The target is the serine/threonine-protein kinase RsbW from Ruminobacter: MIIEKRFKTEEITSESILDFISTSVEDFGISETTIVRLSVCTDEIVSNILNHSHAKYIDVTVEVEHNVPTISVSFTDDGEPFNPLIEAEEPDFSQPLDERKEGGMGVYMVKKMARNVTYSRNDRQNIFTICI

The starting binder is a nanobody: QVQLQESGGGLVQAGGSLRLSCAAAGRTDGIDWMGWFRQAPGKEREFVGTMFIEVGFTYYADSVKGRFIISRDNAKNTVYLQMNSLKPEDTAVYYCAAEVTDSFRGLPKIYWGQGTQVTVSS

The predicted pose of the binder on its target:
Amino acid sequence: MIIEKRFKTEEITSESILDFISTSVEDFGISETTIVRLSVCTDEIVSNILNHSHAKYIDVTVEVEHNVPTISVSFTDDGEPFNPLIEAEEPDFSQPLDERKEGGMGVYMVKKMARNVTYSRNDRQNIFTICI
Amino acid sequence: QVQLQESGGGLVQAGGSLRLSCAAAGRTDGIDWMGWFRQAPGKEREFVGTMFIEVGFTYYADSVKGRFIISRDNAKNTVYLQMNSLKPEDTAVYYCAAEVTDSFRGLPKIYWGQGTQVTVSS
Repeated sequence: MIIEKRFKTEEITSESILDFISTSVEDFGISETTIVRLSVCTDEIVSNILNHSHAKYIDVTVEVEHNVPTISVSFTDDGEPFNPLIEAEEPDFSQPLDERKEGGMGVYMVKKMARNVTYSRNDRQNIFTICI
Repeated sequence: QVQLQESGGGLVQAGGSLRLSCAAAGRTDGIDWMGWFRQAPGKEREFVGTMFIEVGFTYYADSVKGRFIISRDNAKNTVYLQMNSLKPEDTAVYYCAAEVTDSFRGLPKIYWGQGTQVTVSS
């Protein structure tokens, strides 16, 4: 099953997108901890788009199937090109927590929480896809 | 194999504070995150908050943001839940959970504690 919704960035919060994703998957027996992983990833991806791409919208596409243990979610925005997988630095874990950059942890956490993460760019859109 | 032991629950007046602890034992070097869920009578279990142990990143449910704070010990085997400005709606059994990610071919493996009761009286 594929479920898709467009969100205007000027009206959006991560909570509205999380509600959409949670509702889209609620009948598929998804574990509580998978929902946590989705929530963390969604918050970080959406925050990235809002802070960097100057997008007017985000299209959220959820792909989920019965008896398939994984969920695919794609975040498509019309903003400027920004590939966080390449442009974000990894955190320096040798530093104390209070000395690390705030916000730089988000892409690291997405990579750690998702089974697969991809970025692509067409002529007009960034497409960021996670599989969990 | 990971075993989790919660402690610190009890009875507290509305507006009060409690601190829960969750100690992990066993093969703890693979724990990705430790966190808290809660279940009120007659309700489904709900997420409260989590900490990704190695990096210290925290994530909270909206209902507890700004009131609850997760921290850890230096050994990274124990997480704490500091619960401030408690409301009667916070009354629940609080469960600790830990996830060990088997990066090879598997879904994450989740371990649960026995739960500790928190009761907030009005």

Both chains are numbered sequentially, without an antibody numbering scheme. The site is mostly helical. The target's Val36, Val40, Met105, Met109 and Met113 offer nonpolar surface, while its Glu32, Thr33, Arg37 and Asp43 supply polar and charged groups. The nanobody meets it with its framework and all three CDR loops. Every structure and outcome here is computed, and none is measured in an assay. Each variant is compared with the template, the best design up to that point.

With arginine in place of Gly56 and proline in place of Tyr59, both in CDR2, the modelled interface deteriorates sharply. In the template, Gly56 grazes the target's Leu97, while Tyr59 lies against its Ser39, Val40 and Asp43 and hydrogen-bonds to Asp43. The variant has no reliable pose. Proline cannot supply that bond and arginine adds much bulk, so either could be responsible.

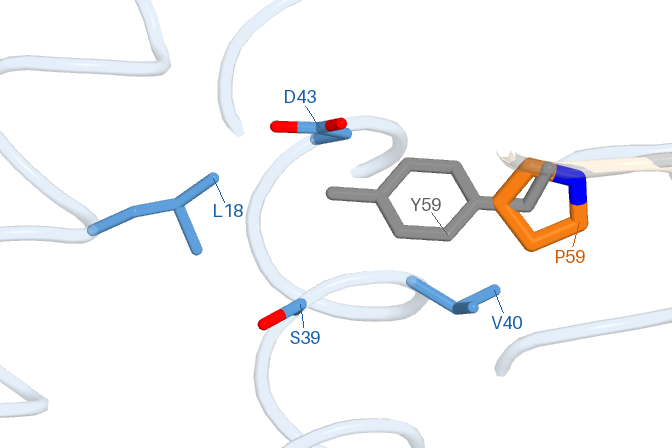
Proline in place of Tyr59, laid onto the template's pose near the target's Leu18, Ser39, Val40 and Asp43, with the old side chain gray, the new one orange and target residues blue. Only one of the repeated predictions is pictured each time, with dashes for its possible hydrogen bonds; the description keeps to bonds found in a majority of the models.

Aspartate in place of Ile110, in CDR3, improves the modelled interface. Isoleucine only rests against the target's Thr33; aspartate keeps that contact and adds a hydrogen bond. A small polar group plausibly suits the threonine hydroxyl better than hydrocarbon does. The binder's Val55 loses a backbone hydrogen bond to the target's Arg100, but the variant still becomes the template.

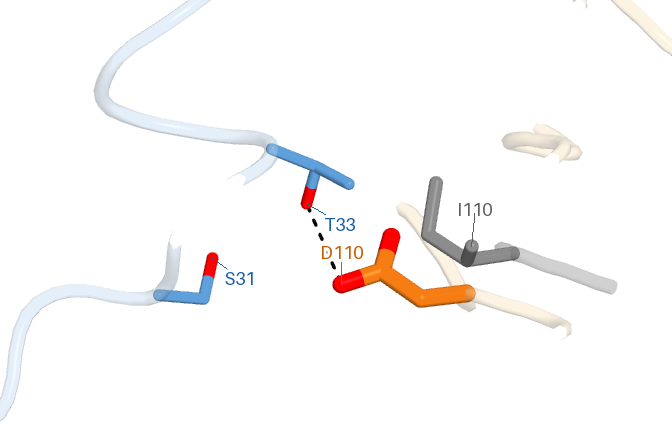
Aspartate in place of Ile110, beside the target's Ser31 and Thr33.

Next come glycine in place of Leu107 and glutamine in place of Asp110, and the modelled interface deteriorates. Position 107 only brushes the target's Arg115, before and after. Glutamine keeps the contacts with Thr33 and adds a hydrogen bond to the target's Ser31, so the contacts do not explain the decline. Lost charge or a more flexible loop might. The template keeps Asp110.

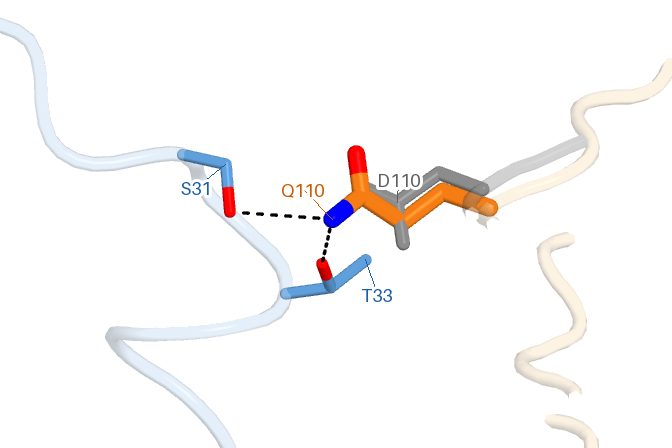
Glutamine in place of Asp110, beside the target's Ser31 and Thr33.

When the binder carries leucine in place of Tyr59 and tryptophan in place of Glu99, the modelled interface deteriorates markedly. Leucine retains the target's Val40 but loses Ser39 and Asp43. Glu99, in CDR3, has a hydrogen bond to the target's Thr33 and a salt bridge to its Arg37, whereas tryptophan merely leans on both. The pose shifts, perhaps because two polar anchors disappear together.

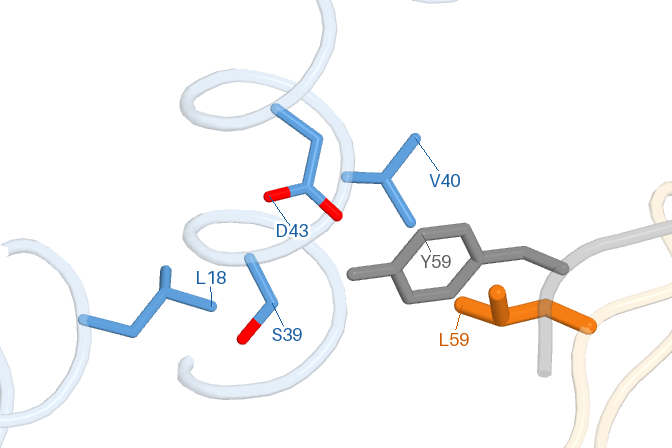
Leucine in place of Tyr59, with the target's Leu18, Ser39, Val40 and Asp43.

Proline in place of Leu107 leaves the modelled interface essentially unchanged. Either residue makes only glancing contact with the target's Arg115, which suggests that this side chain contributes little. The binder's Thr101 gains a hydrogen bond to the target's Arg37 without evident benefit, and the template stands.

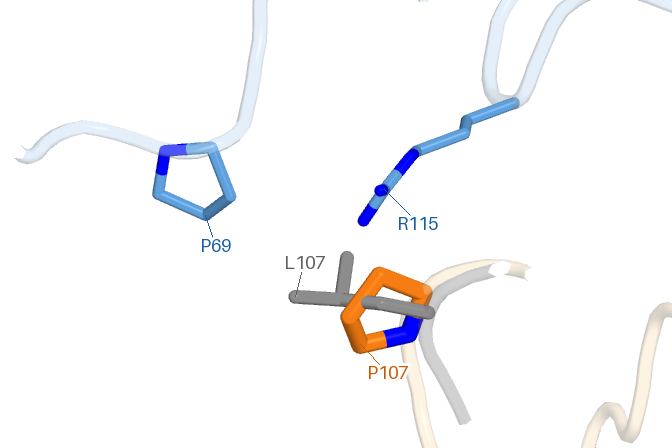
Proline in place of Leu107, near the target's Pro69 and Arg115.

With phenylalanine in place of Asp110, the modelled interface deteriorates severely. Aspartate fits against the target's Thr33 and hydrogen-bonds to it, but the variant yields no dependable pose. Loss of the bond is unlikely to be the whole cause, since isoleucine also lacks it and still docks. The ring may simply be too large.

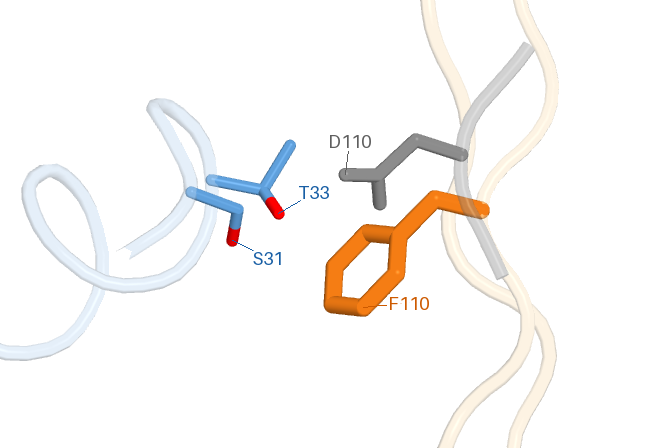
Phenylalanine in place of Asp110, with the target's Ser31 and Thr33.

Isoleucine in place of Tyr59, together with glutamine in place of Glu99, makes the modelled interface deteriorate steeply. Isoleucine touches the target's Val40 and Met109 but gives up Ser39 and Asp43. Glutamine hydrogen-bonds to the target's Arg37, yet it cannot form a salt bridge and no longer bonds to Thr33. The two losses cannot be separated, and the template retains both original residues.

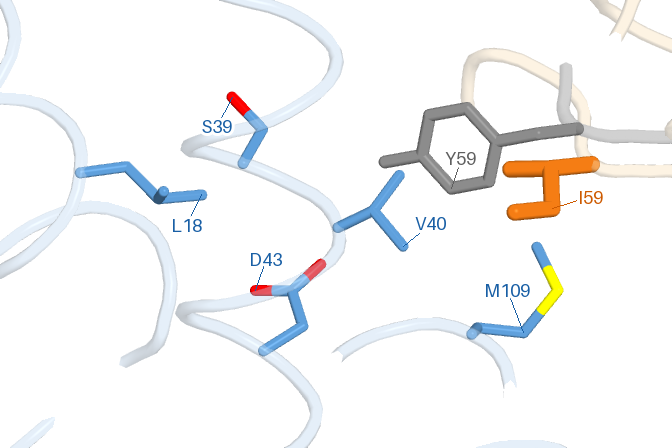
Isoleucine in place of Tyr59, among the target's Leu18, Ser39, Val40, Asp43 and Met109.

Given histidine in place of Glu99 and nothing else, the modelled interface deteriorates. Histidine lies against the target's Arg37, with neither the salt bridge nor the hydrogen bond to Thr33. This single substitution supports the inference that position 99 needs a carboxylate, which can serve both partners at once.

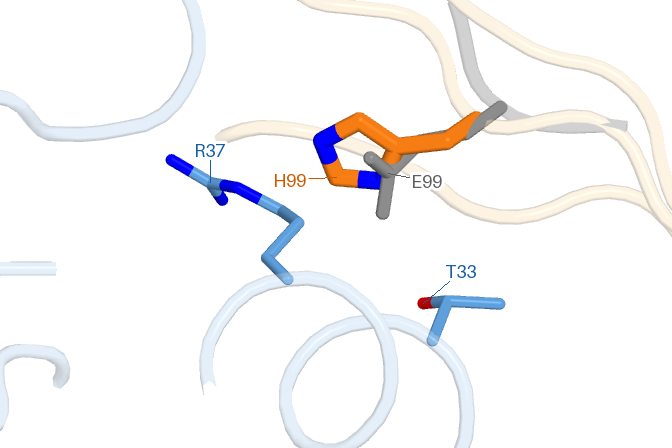
Histidine in place of Glu99, facing the target's Thr33 and Arg37.

Tyrosine in place of Asp110 causes the modelled interface to deteriorate greatly. As with phenylalanine, no trustworthy pose emerges. Tyrosine's hydroxyl could in principle replace aspartate's hydrogen bond to the target's Thr33, so the similar outcome again points to the bulk of the ring.

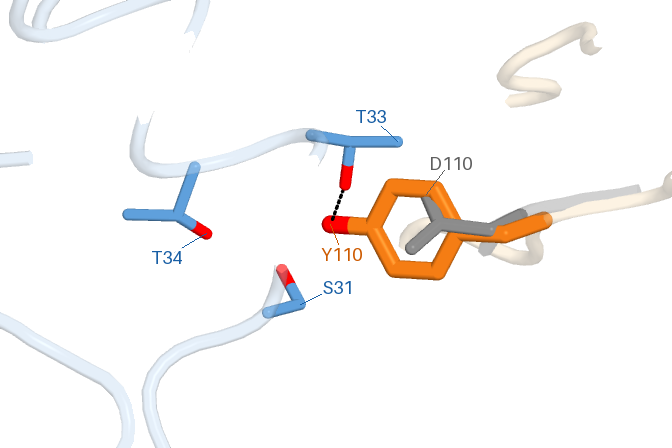
Tyrosine in place of Asp110, with the target's Ser31, Thr33 and Thr34.

With phenylalanine in place of Trp33, in CDR1, and aspartate in place of Glu99, the modelled interface improves. Tryptophan contacts the target's Thr33 and Val36; the smaller ring keeps both and also reaches Arg37 and Met113. Aspartate preserves the hydrogen bond and salt bridge while settling against the target's Thr33. The smaller pair may allow a closer fit, though neither can be credited alone. Both pass into the new template.

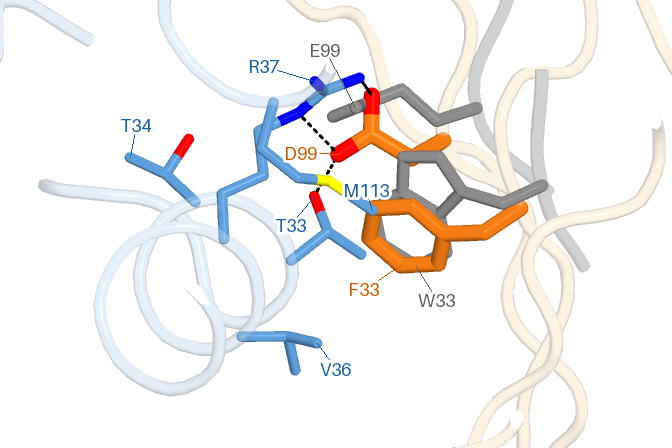
Phenylalanine in place of Trp33 and aspartate in place of Glu99, with the target's Thr33, Thr34, Val36, Arg37 and Met113.

After tyrosine is put in place of Phe57, in CDR2, the modelled interface holds steady. Both rings cover the target's Val40, Met105 and Met109, and the hydroxyl adds a hydrogen bond to its Glu44. That bond may only repay the cost of displacing water. Phenylalanine stays in the template.

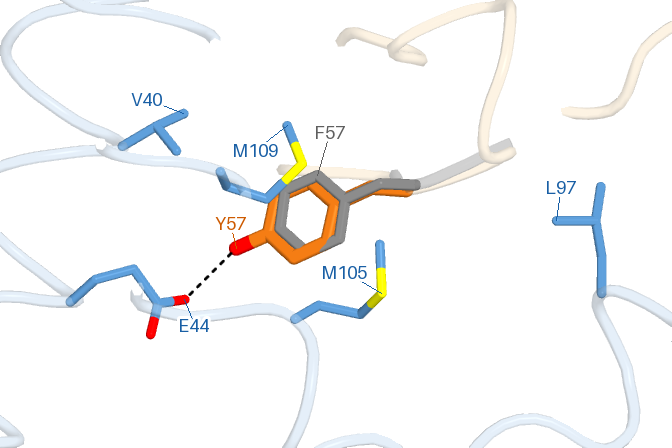
Tyrosine in place of Phe57, among the target's Val40, Glu44, Leu97, Met105 and Met109.

The modelled interface deteriorates with isoleucine in place of Phe52 and glutamate in place of Asp99. Isoleucine, in CDR2, keeps the target's Met109 and Met113 but loses Lys112, while glutamate makes the same contacts as aspartate. New contacts elsewhere, including a backbone hydrogen bond from the binder's Gly106 to the target's Arg115, do not compensate. The missing ring is a plausible cause, but the longer acid may share the blame. Neither is kept.

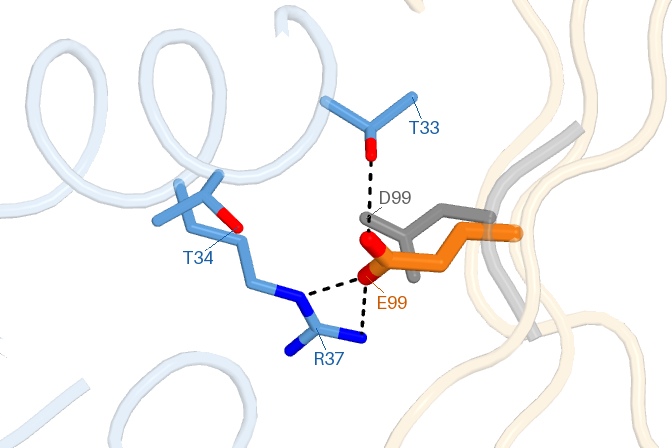
Glutamate in place of Asp99, with the target's Thr33, Thr34 and Arg37.

Alanine in place of Gly106, in CDR3, makes no appreciable difference to the modelled interface and is not adopted. Glycine has no persistent contact, and alanine just skims the target's Arg115. The binder's Asp110 loses its hydrogen bond to the target's Thr33, hinting that aspartate's value rests on more than this bond.

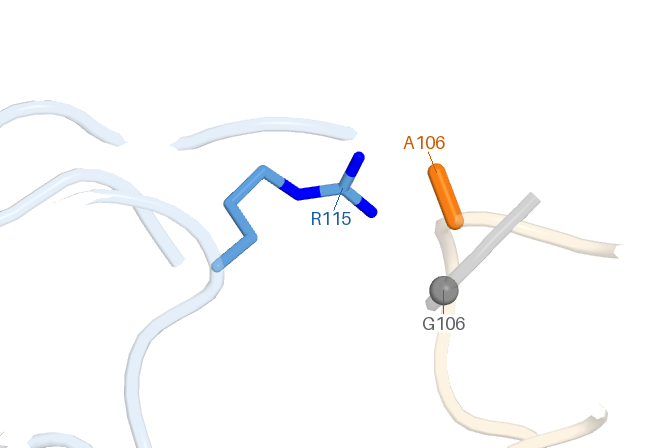
Alanine in place of Gly106, near the target's Arg115.

With phenylalanine in place of Leu107 and serine in place of Pro108, the modelled interface stays about level. Neither original residue touches the target consistently in this template. Phenylalanine reaches the target's Pro69 and serine grazes its Thr34 and Arg37, while the binder's Asp110 again loses its hydrogen bond. These changes may cancel or may each matter little, and the template is retained.

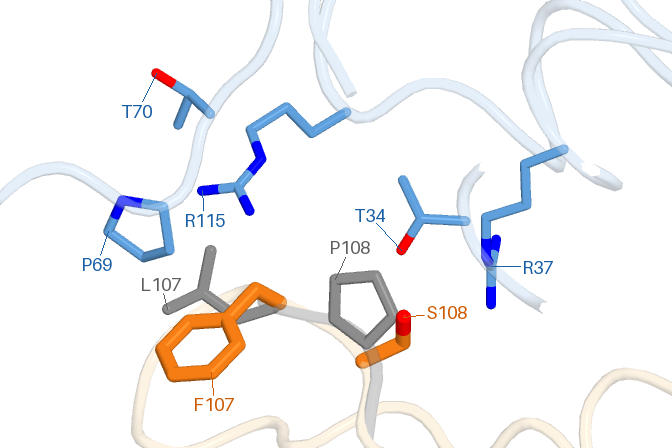
Phenylalanine in place of Leu107 and serine in place of Pro108, with the target's Thr34, Arg37, Pro69, Thr70 and Arg115.

Aspartate in place of Thr101, also in CDR3, leaves the modelled interface much as it was. Threonine lightly touches the target's Arg37, whereas aspartate makes no lasting contact. A nearby opposite charge does not guarantee a salt bridge, and the template keeps threonine.

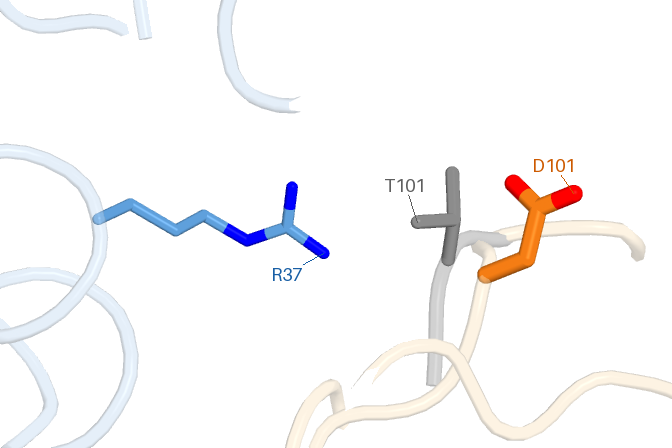
Aspartate in place of Thr101, near the target's Arg37.

The best design therefore carries phenylalanine in place of Trp33, aspartate in place of Glu99 and aspartate in place of Ile110. Its modelled interface improves greatly on the starting one, although the prediction is only moderately confident.

Its sequence is: QVQLQESGGGLVQAGGSLRLSCAAAGRTDGIDFMGWFRQAPGKEREFVGTMFIEVGFTYYADSVKGRFIISRDNAKNTVYLQMNSLKPEDTAVYYCAADVTDSFRGLPKDYWGQGTQVTVSS

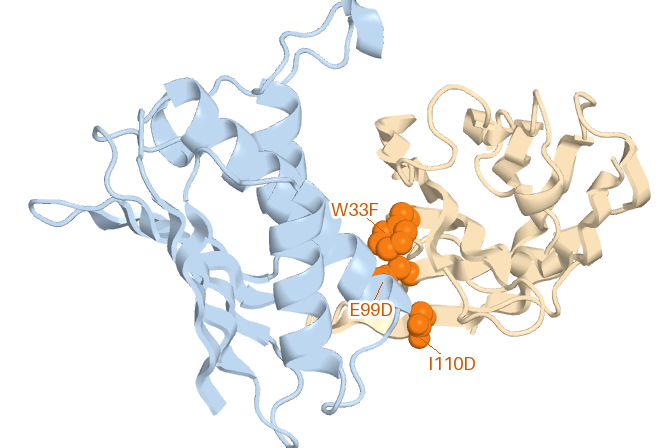
The whole final complex, with the target pale blue, the binder pale orange and the side chains that differ from the start as orange spheres.

Against this target, the predictions favor small acidic side chains around its Thr33 and Arg37. The binder's Asp99 engages both, Asp110 meets Thr33, and Asp32 also pairs with Arg37. They favor aromatic cover for the nonpolar surface: the binder's Phe33 on the target's Val36 and Met113, Phe52 on Met109 and Met113, and phenylalanine or tyrosine at 57 on Val40, Met105 and Met109. The binder's Tyr59 combines packing with a hydrogen bond to the target's Asp43 and seems worth keeping, although it is never changed alone. In the framework, unvaried here, Phe37 and Phe47 rest on the target's Val36, and Arg45 pairs with its Glu32.

The predictions disfavor aromatic rings at binder position 110 and loss of the negative charge at 99, while the substitutions tried at 101 and 106 to 108 bring no gain.